The binder covered a surface of the DUF5675 domain-containing protein built mainly from strands and their adjoining loops, where nonpolar side chains lay among charged ones.

Target sequence: MKKMIIKRIEEIKDATIGVFSIFDELGDELLTGYTLEPEGPDTTVSNQDKRIPQGRYNAVWSYSPKFKRKLPLLFNEAVSKDRRILIHQGRYGSDTSGCIIIGSDLGKNGIFNSIKKFKEFLEVVKFDDFIVEIDNAGAI

Starting minibinder: MDARELQARLRRRFPELYREVDEAYRRNGPRESYSGGYPIFHPVAMAALQRRTFELGDSEDGRELKALYEALKAVNEELLRRRRRRR

Computed backbone of the complex, before any changes:
């Protein structure tokens, strides 16, 4: 099972910037990029427009009517599937709606080249289930 | 130019930034496997480089650092692509 590691590195206005890596089953890195999530603090509570707690998550594939495609849905014992935390494309904190956005490049106020990075992400994970680990690692 | 040469140039031209990157790697990197085996390719380290280009802006140093960052990014992306093809 592949593993995605997200390290949260900075809070900006209304958002959390992170970096991610995806490792194969042998522990070798296959892909890197940037993440954007809602602002902190970490919360398990739905509809607060806040980021999910650091920790380990299962990622399964769920259809999104909004994006008209299957997207990864994150859950664990503390954060149920009903919170609908997805990994998807976008650009700004206002695009997150509680979710995790991935992109190729860091900007001053967000991330970009999200469509390109999401395509690469799909090629790597291939709609298999995977593990996500989120770490409030601190500053760069 | 390869990863070793680019890392050496970064260390020579931006020694204080290189020390910051190396320290960030030590806090984050030794627990994880990453492409190339060079500290500079840890995603936290790459983010620090890109952030510094924003701080330096459109200056001589800023343009030089941005060129180094883009070259490092391109090398790392190629290493990752090759690994994906083998897997």
């Amino acid at each position: 099972m592949k593993k995605m590691i997200i390290k949260r590195i900075e809070e900006i206005k209304d958002a959390t910037i992170g970096v991610f890596s995806i490792f194969d089953e042998l522990g070798d890195e296959l892909l890197t990029g940037y993440t954007l999530e809602p602002e902190g603090p970490d919360t398990t509570v739905s509809n607060q427009d806040k980021r999910i707690p650091q920790g380990r998550y299962n990622a399964v594939w769920s259809y999104s009517p909004k994006f008209k495609r299957k997207l990864p849905l994150l859950f664990n014992e503390a954060v149920s599937k009903d919170r609908r935390i997805l990994i998807h494309q976008g650009r700004y904190g206002s695009d997150t709606s509680g979710c995790i956005i991935i992109g190729s490049d860091l900007g001053k106020n967000g991330i970009f080249n999200s469509i390109k990075k999401f395509k690469e992400f799909l090629e790597v994970v291939k709609f298999d289930d995977f593990i996500v680990e989120i770490d409030n690692a601190g500053a760069i | 130019m390869d990863a070793r040469e680019l890392q050496a140039r970064l260390r020579r031209r931006f020694p204080e930034l290189y020390r910051e990157v190396d320290e960030a790697y030590r806090r984050n990197g030794p627990r994880e496997s990453y492409s190339g085996g060079y500290p500079i390719f840890h995603p936290v380290a790459m983010a620090a480089l890109q952030r510094r280009t924003f701080e330096l802006g459109d200056s001589e140093d800023g343009r030089e650092l941005k060129a180094l960052y883009e070259a490092l990014k391109a090398v790392n992306e190629e290493l990752l692509r090759r690994r994906r093809r083998r897997r």

All structures and outcomes here were computed rather than measured, and real binding may differ. Each trial began from the best design so far, called the parent.

## Trial 1

Changing E to W at position 32, L to Y at 80 and R to K at 83 likely gave a far poorer binder than the parent. Binder Y80 hydrogen-bonded to target E29 but left L31, while binder K83 lost the arginine's packing against target D28 and L30. Binder W32 made no lasting contact. No single mutation could be blamed.

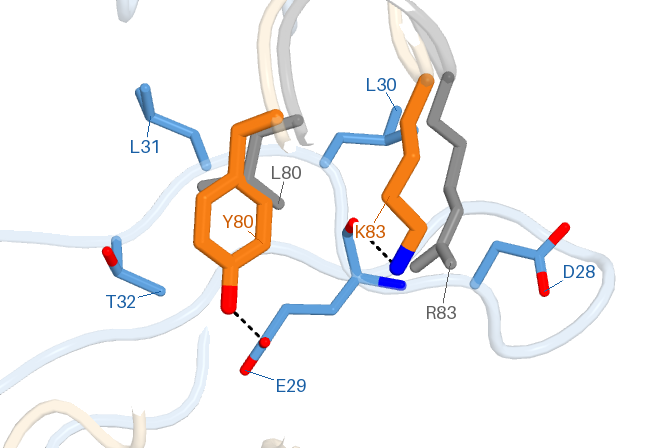
L to Y at position 80 and R to K at 83, with old side chains gray, new ones orange and target D28 to T32 blue. Throughout, dashed lines are the polar contacts of just the one model drawn; the text counts only contacts that most of the models share.

## Trial 2

The mutations were N to E at position 28, P to V at 43 and R to E at 51, and the result was probably a much worse binder. It could not be placed reliably on the target. The new glutamates may have been costly, particularly where binder R51 had formed a salt bridge with target E10.

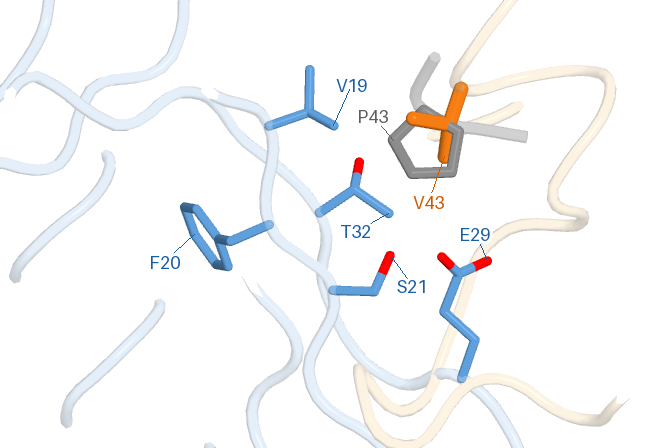
P to V at position 43, overlaid on the parent's pose near target V19 and T32.

## Trial 3

With F to L at position 54, the binder was predicted to outbind the parent, and it became the new parent. On helix 3, leucine kept the phenylalanine's contacts with target L106 and G107 but no longer reached K108. A smaller nonpolar side chain perhaps fitted this patch more comfortably.

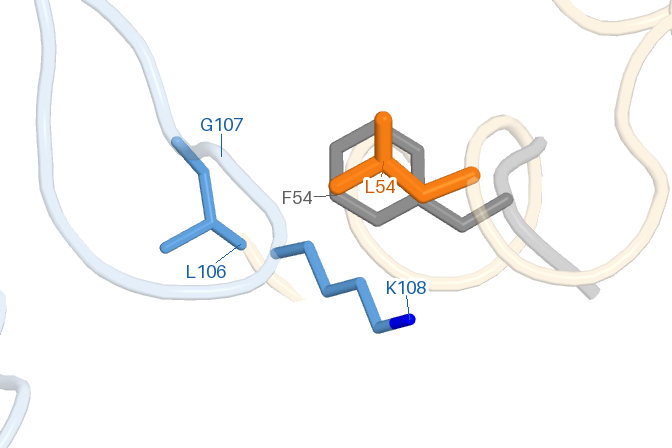
F to L at position 54, beside target L106, G107 and K108.

## Trial 4

For L to A at position 54, the predicted outcome was a loss of affinity. Alanine fell short of target L106 and G107, suggesting that a smaller side chain helped only while it still covered them.

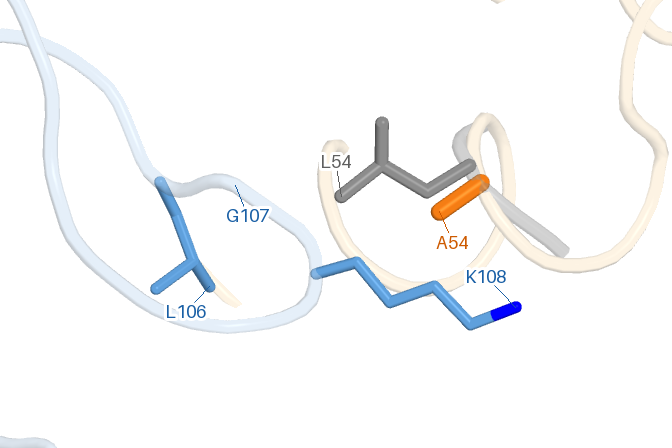
L to A at position 54, with target L106 to K108.

## Trial 5

Changing L to F at position 80 likely made a poorer binder than the parent. On helix 4, leucine had rested against target E29 and L30. The ring also reached L31 and T32, but binder R83 lost its packing on target L30, so the extra bulk may have disturbed a neighbor.

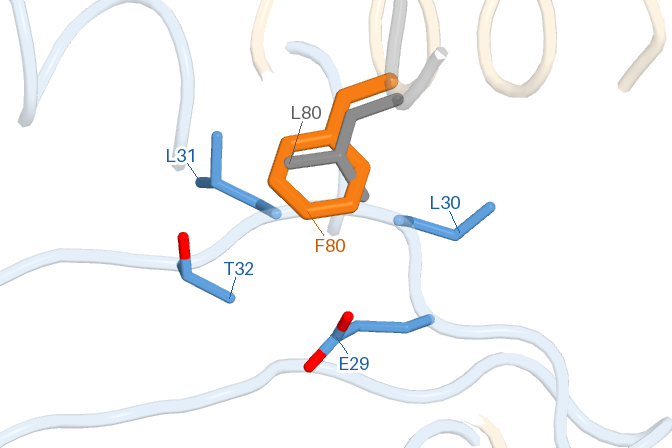
L to F at position 80, beside target E29 to T32.

## Trial 6

This trial combined P to L at position 43, Q to F at 50 and R to V at 83, probably giving a worse binder. Binder L43 extended its contacts from target V19 and T32 to G33 and Y34. However, position 50 lost hydrogen bonds to target Y34, D105 and the L106 backbone, and position 83 lost its bond to the target's E29 backbone. These losses may have outweighed the added packing.

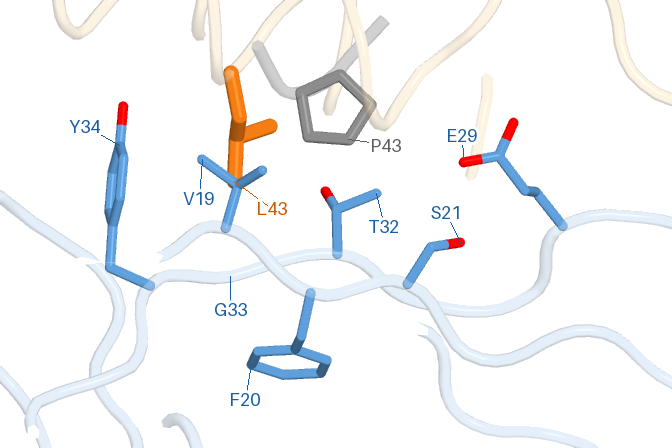
P to L at position 43, near target V19, T32, G33 and Y34.

## Trial 7

With L to R at position 80, the binder was expected to underperform the parent. Arginine formed a salt bridge with target E29 and a hydrogen bond to T32, but binder R83 and R84 lost packing against target L30 and V124, respectively. The polar gains apparently did not compensate.

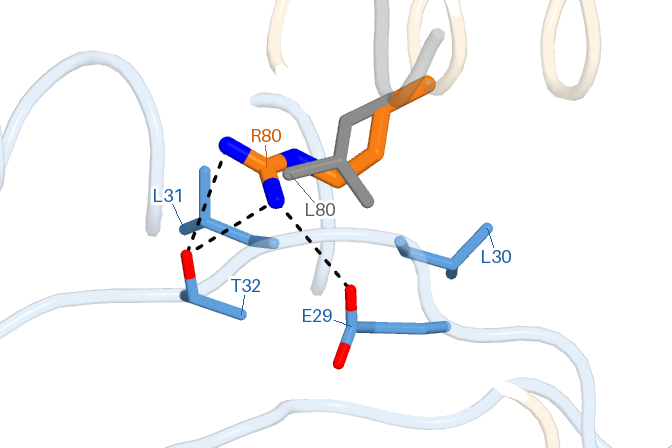
L to R at position 80, with target E29 to T32.

## Trial 8

For Y to L at position 25, P to V at 30 and Q to E at 50, the predicted outcome was a gain of affinity, and all three were carried forward. On helix 3, E50 kept hydrogen bonds to target Y34 and the L106 backbone, although the bond to D105 gave way to a close approach of like charges.

A carboxylate may have accepted the remaining bonds more strongly. Binder positions 25 and 30 made no stable target contact before or after, but could have acted through the fold, so the credit could not be assigned.

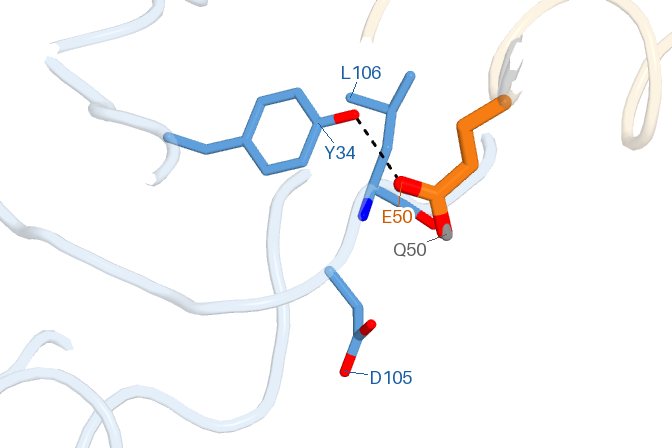
Q to E at position 50, beside target Y34, D105 and L106.

## Trial 9

Changing R to A at position 83 likely gave a far poorer binder, with no dependable placement on the target. This helix 4 arginine had hydrogen-bonded to the backbone of target E29. A methyl group cannot do so, which suggested that the bond was an important anchor.

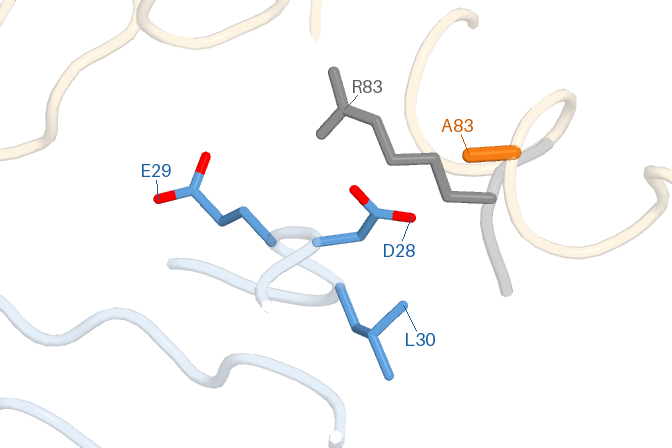
R to A at position 83, overlaid on the parent's pose near target D28 to L30.

## Trial 10

The mutations R to E at position 26, V to I at 44 and K to R at 73 were together probably neutral, and the parent was retained. Binder I44 added packing on target K7, while binder R73 kept the salt bridge to target D105 and bonded to the S104 backbone. Binder position 26 stayed out of contact. Binder N28 and H42 lost their contacts with target K7, perhaps offsetting the gains.

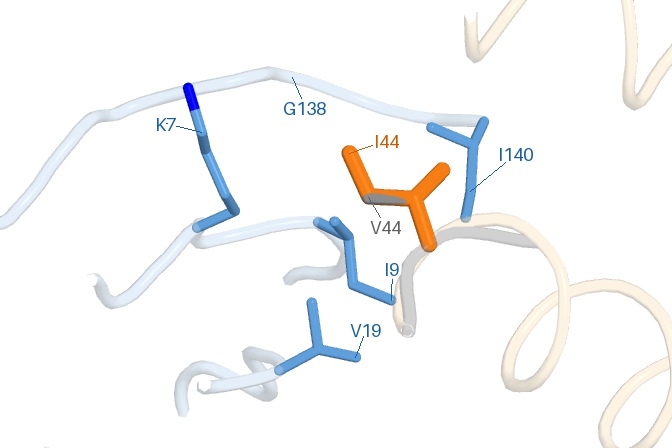
V to I at position 44, near target K7 and I140.

## Trial 11

With L to E at position 80, the binder was predicted to fall far behind the parent. Glutamate left target E29 and L30 to lie against L31 and hydrogen-bond with T32. Repulsion from target E29 and the loss of leucine's packing were plausible causes.

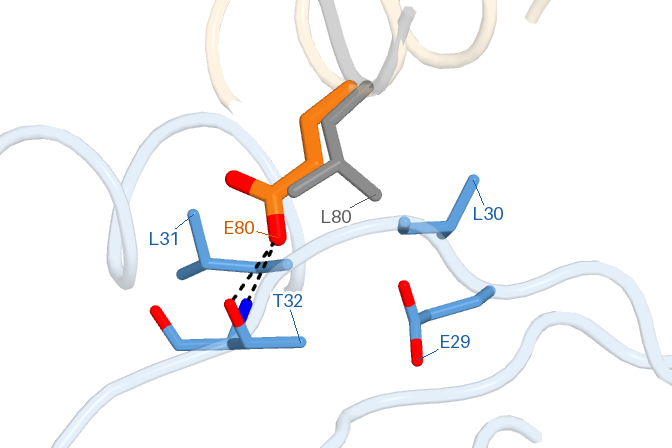
L to E at position 80, beside target E29 to T32.

## Trial 12

For A to L at position 24, the prediction was essentially unchanged affinity, so the parent stayed. The helix 2 alanine had touched target I140. Leucine did not, and binder V44 and A48 also lost that contact, suggesting that this terminal target residue contributed little.

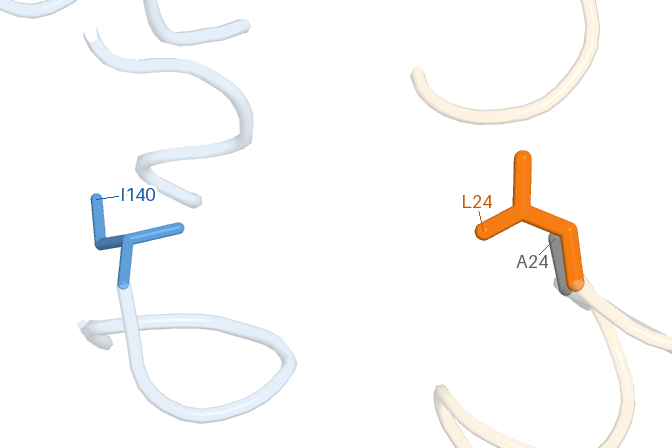
A to L at position 24, with target I140.

## Trial 13

Changing R to K at position 27, Y to F at 34 and R to N at 84 likely produced a much poorer binder, whose placement was uncertain. Binder Y34 had hydrogen-bonded to target E29, and binder R84 had bonded to the target's L30 backbone while lying against L30 and V124. Removing the hydroxyl or shortening that side chain could have hurt, although neither effect was separated from the peripheral mutation at 27.

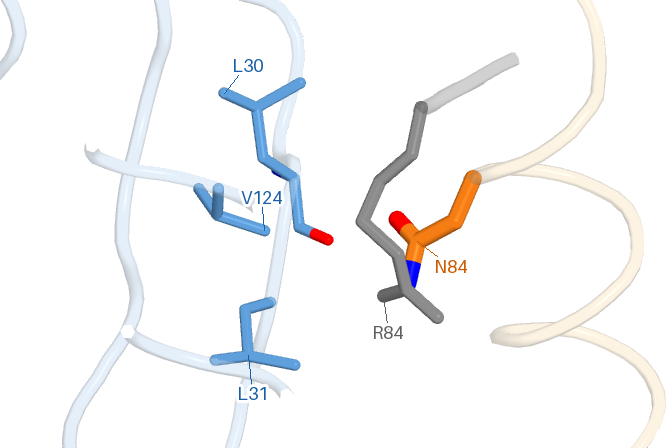
R to N at position 84, near target L30, L31 and V124.

## Trial 14

This trial joined A to M at position 24, M to E at 46 and L to Q at 80, probably making a far worse binder. No reliable complex emerged to explain it. A polar residue at 80 may again have been harmful, but the mutations at 24 and 46, near target I140 and Y34, could also have contributed.

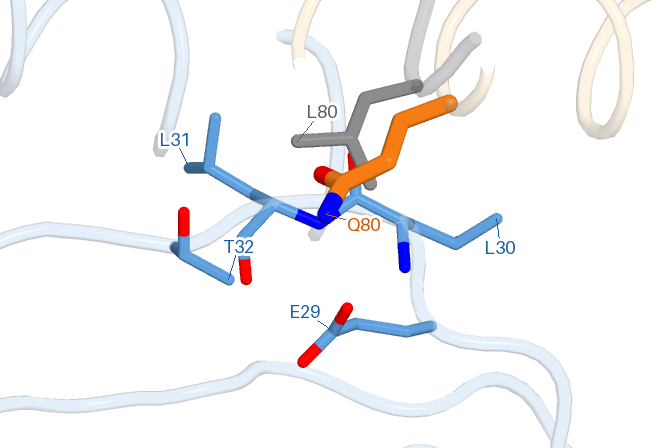
L to Q at position 80, overlaid on the parent's pose beside target E29 to T32.

## Trial 15

With R to D at position 27, the binder was expected to bind less well than the parent. The helix 2 arginine had only grazed target A139 and I140. Aspartate made no persistent contact, and binder N28 lost touch with target G138. These small differences did not clearly explain the outcome.

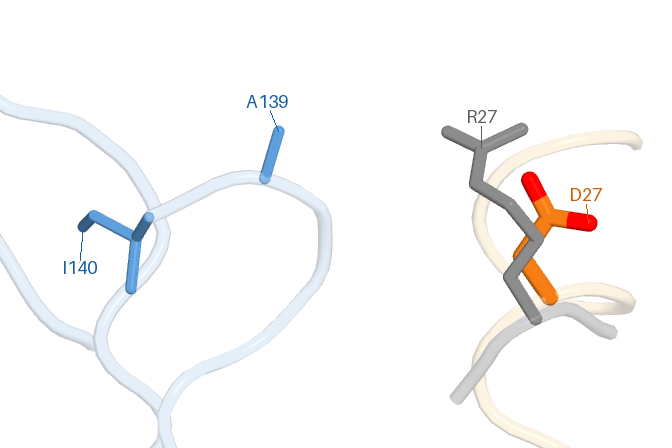
R to D at position 27, with target A139 and I140.

## Trial 16

For R to E at position 27, L to F at 54 and L to R at 80, the predicted outcome was a large loss of affinity, and the binding arrangement was unresolved. Binder F54 and R80 had each fared worse than leucine, and E27 resembled the unfavorable aspartate, so their penalties may have accumulated.

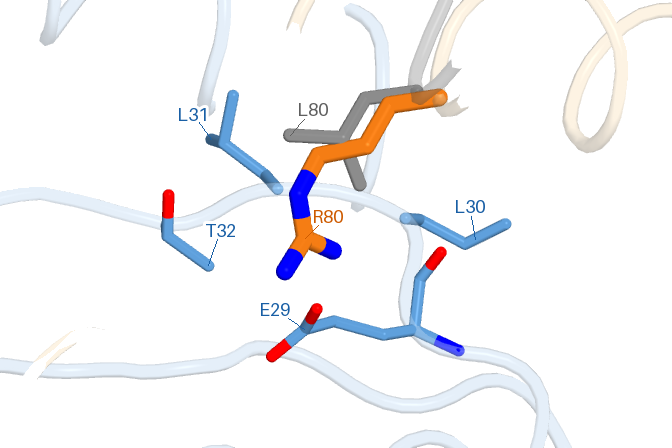
L to R at position 80, overlaid on the parent's pose near target E29 to T32.

## Trial 17

Changing N to K at position 28 likely gave a far poorer binder, which could not be positioned with confidence. The helix 2 asparagine had lain against target K7 and G138, so lysine may have brought both crowding and repulsion between positive charges.

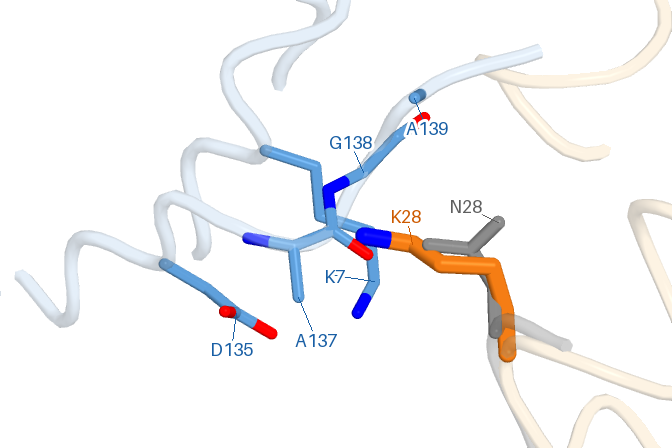
N to K at position 28, overlaid on the parent's pose beside target K7 and G138.

## What the predictions favored

The best design came from trial 8 and was predicted to bind far better than the start. It carried Y to L at position 25, P to V at 30, Q to E at 50 and F to L at 54.

Final sequence: MDARELQARLRRRFPELYREVDEALRRNGVRESYSGGYPIFHPVAMAALERRTLELGDSEDGRELKALYEALKAVNEELLRRRRRRR

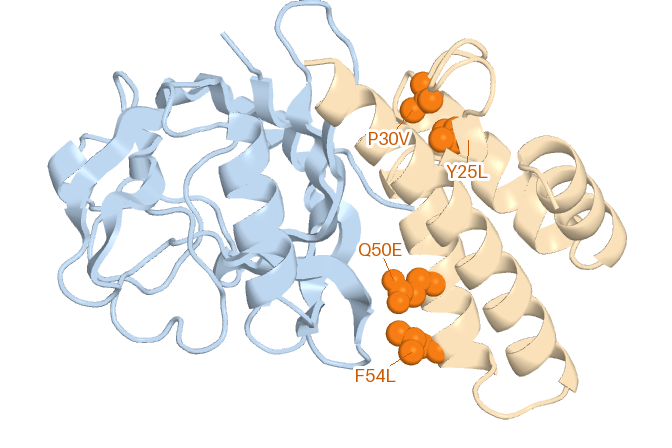
The final complex, with the target pale blue, the binder pale orange and side chains differing from the start as orange spheres.

The predictions favored medium-sized nonpolar side chains at binder positions 54 and 80: leucine against target L106 and G107, and leucine against target E29 and L30. They also favored arginine at 83 to reach the target's E29 backbone, and neutral asparagine over lysine at 28, beside target K7. Less certainly, because these positions changed only in combinations, they supported a hydrogen-bond acceptor at 50, positive residues at 51 and 73 facing target E10 and D105, and arginine at 84.

The choices to avoid were alanine at 54 or 83, phenylalanine at 54, aromatic or charged residues at 80, an acid at 27 and lysine at 28. At position 80 especially, new contacts did not make up for replacing a side chain that already appeared to fit.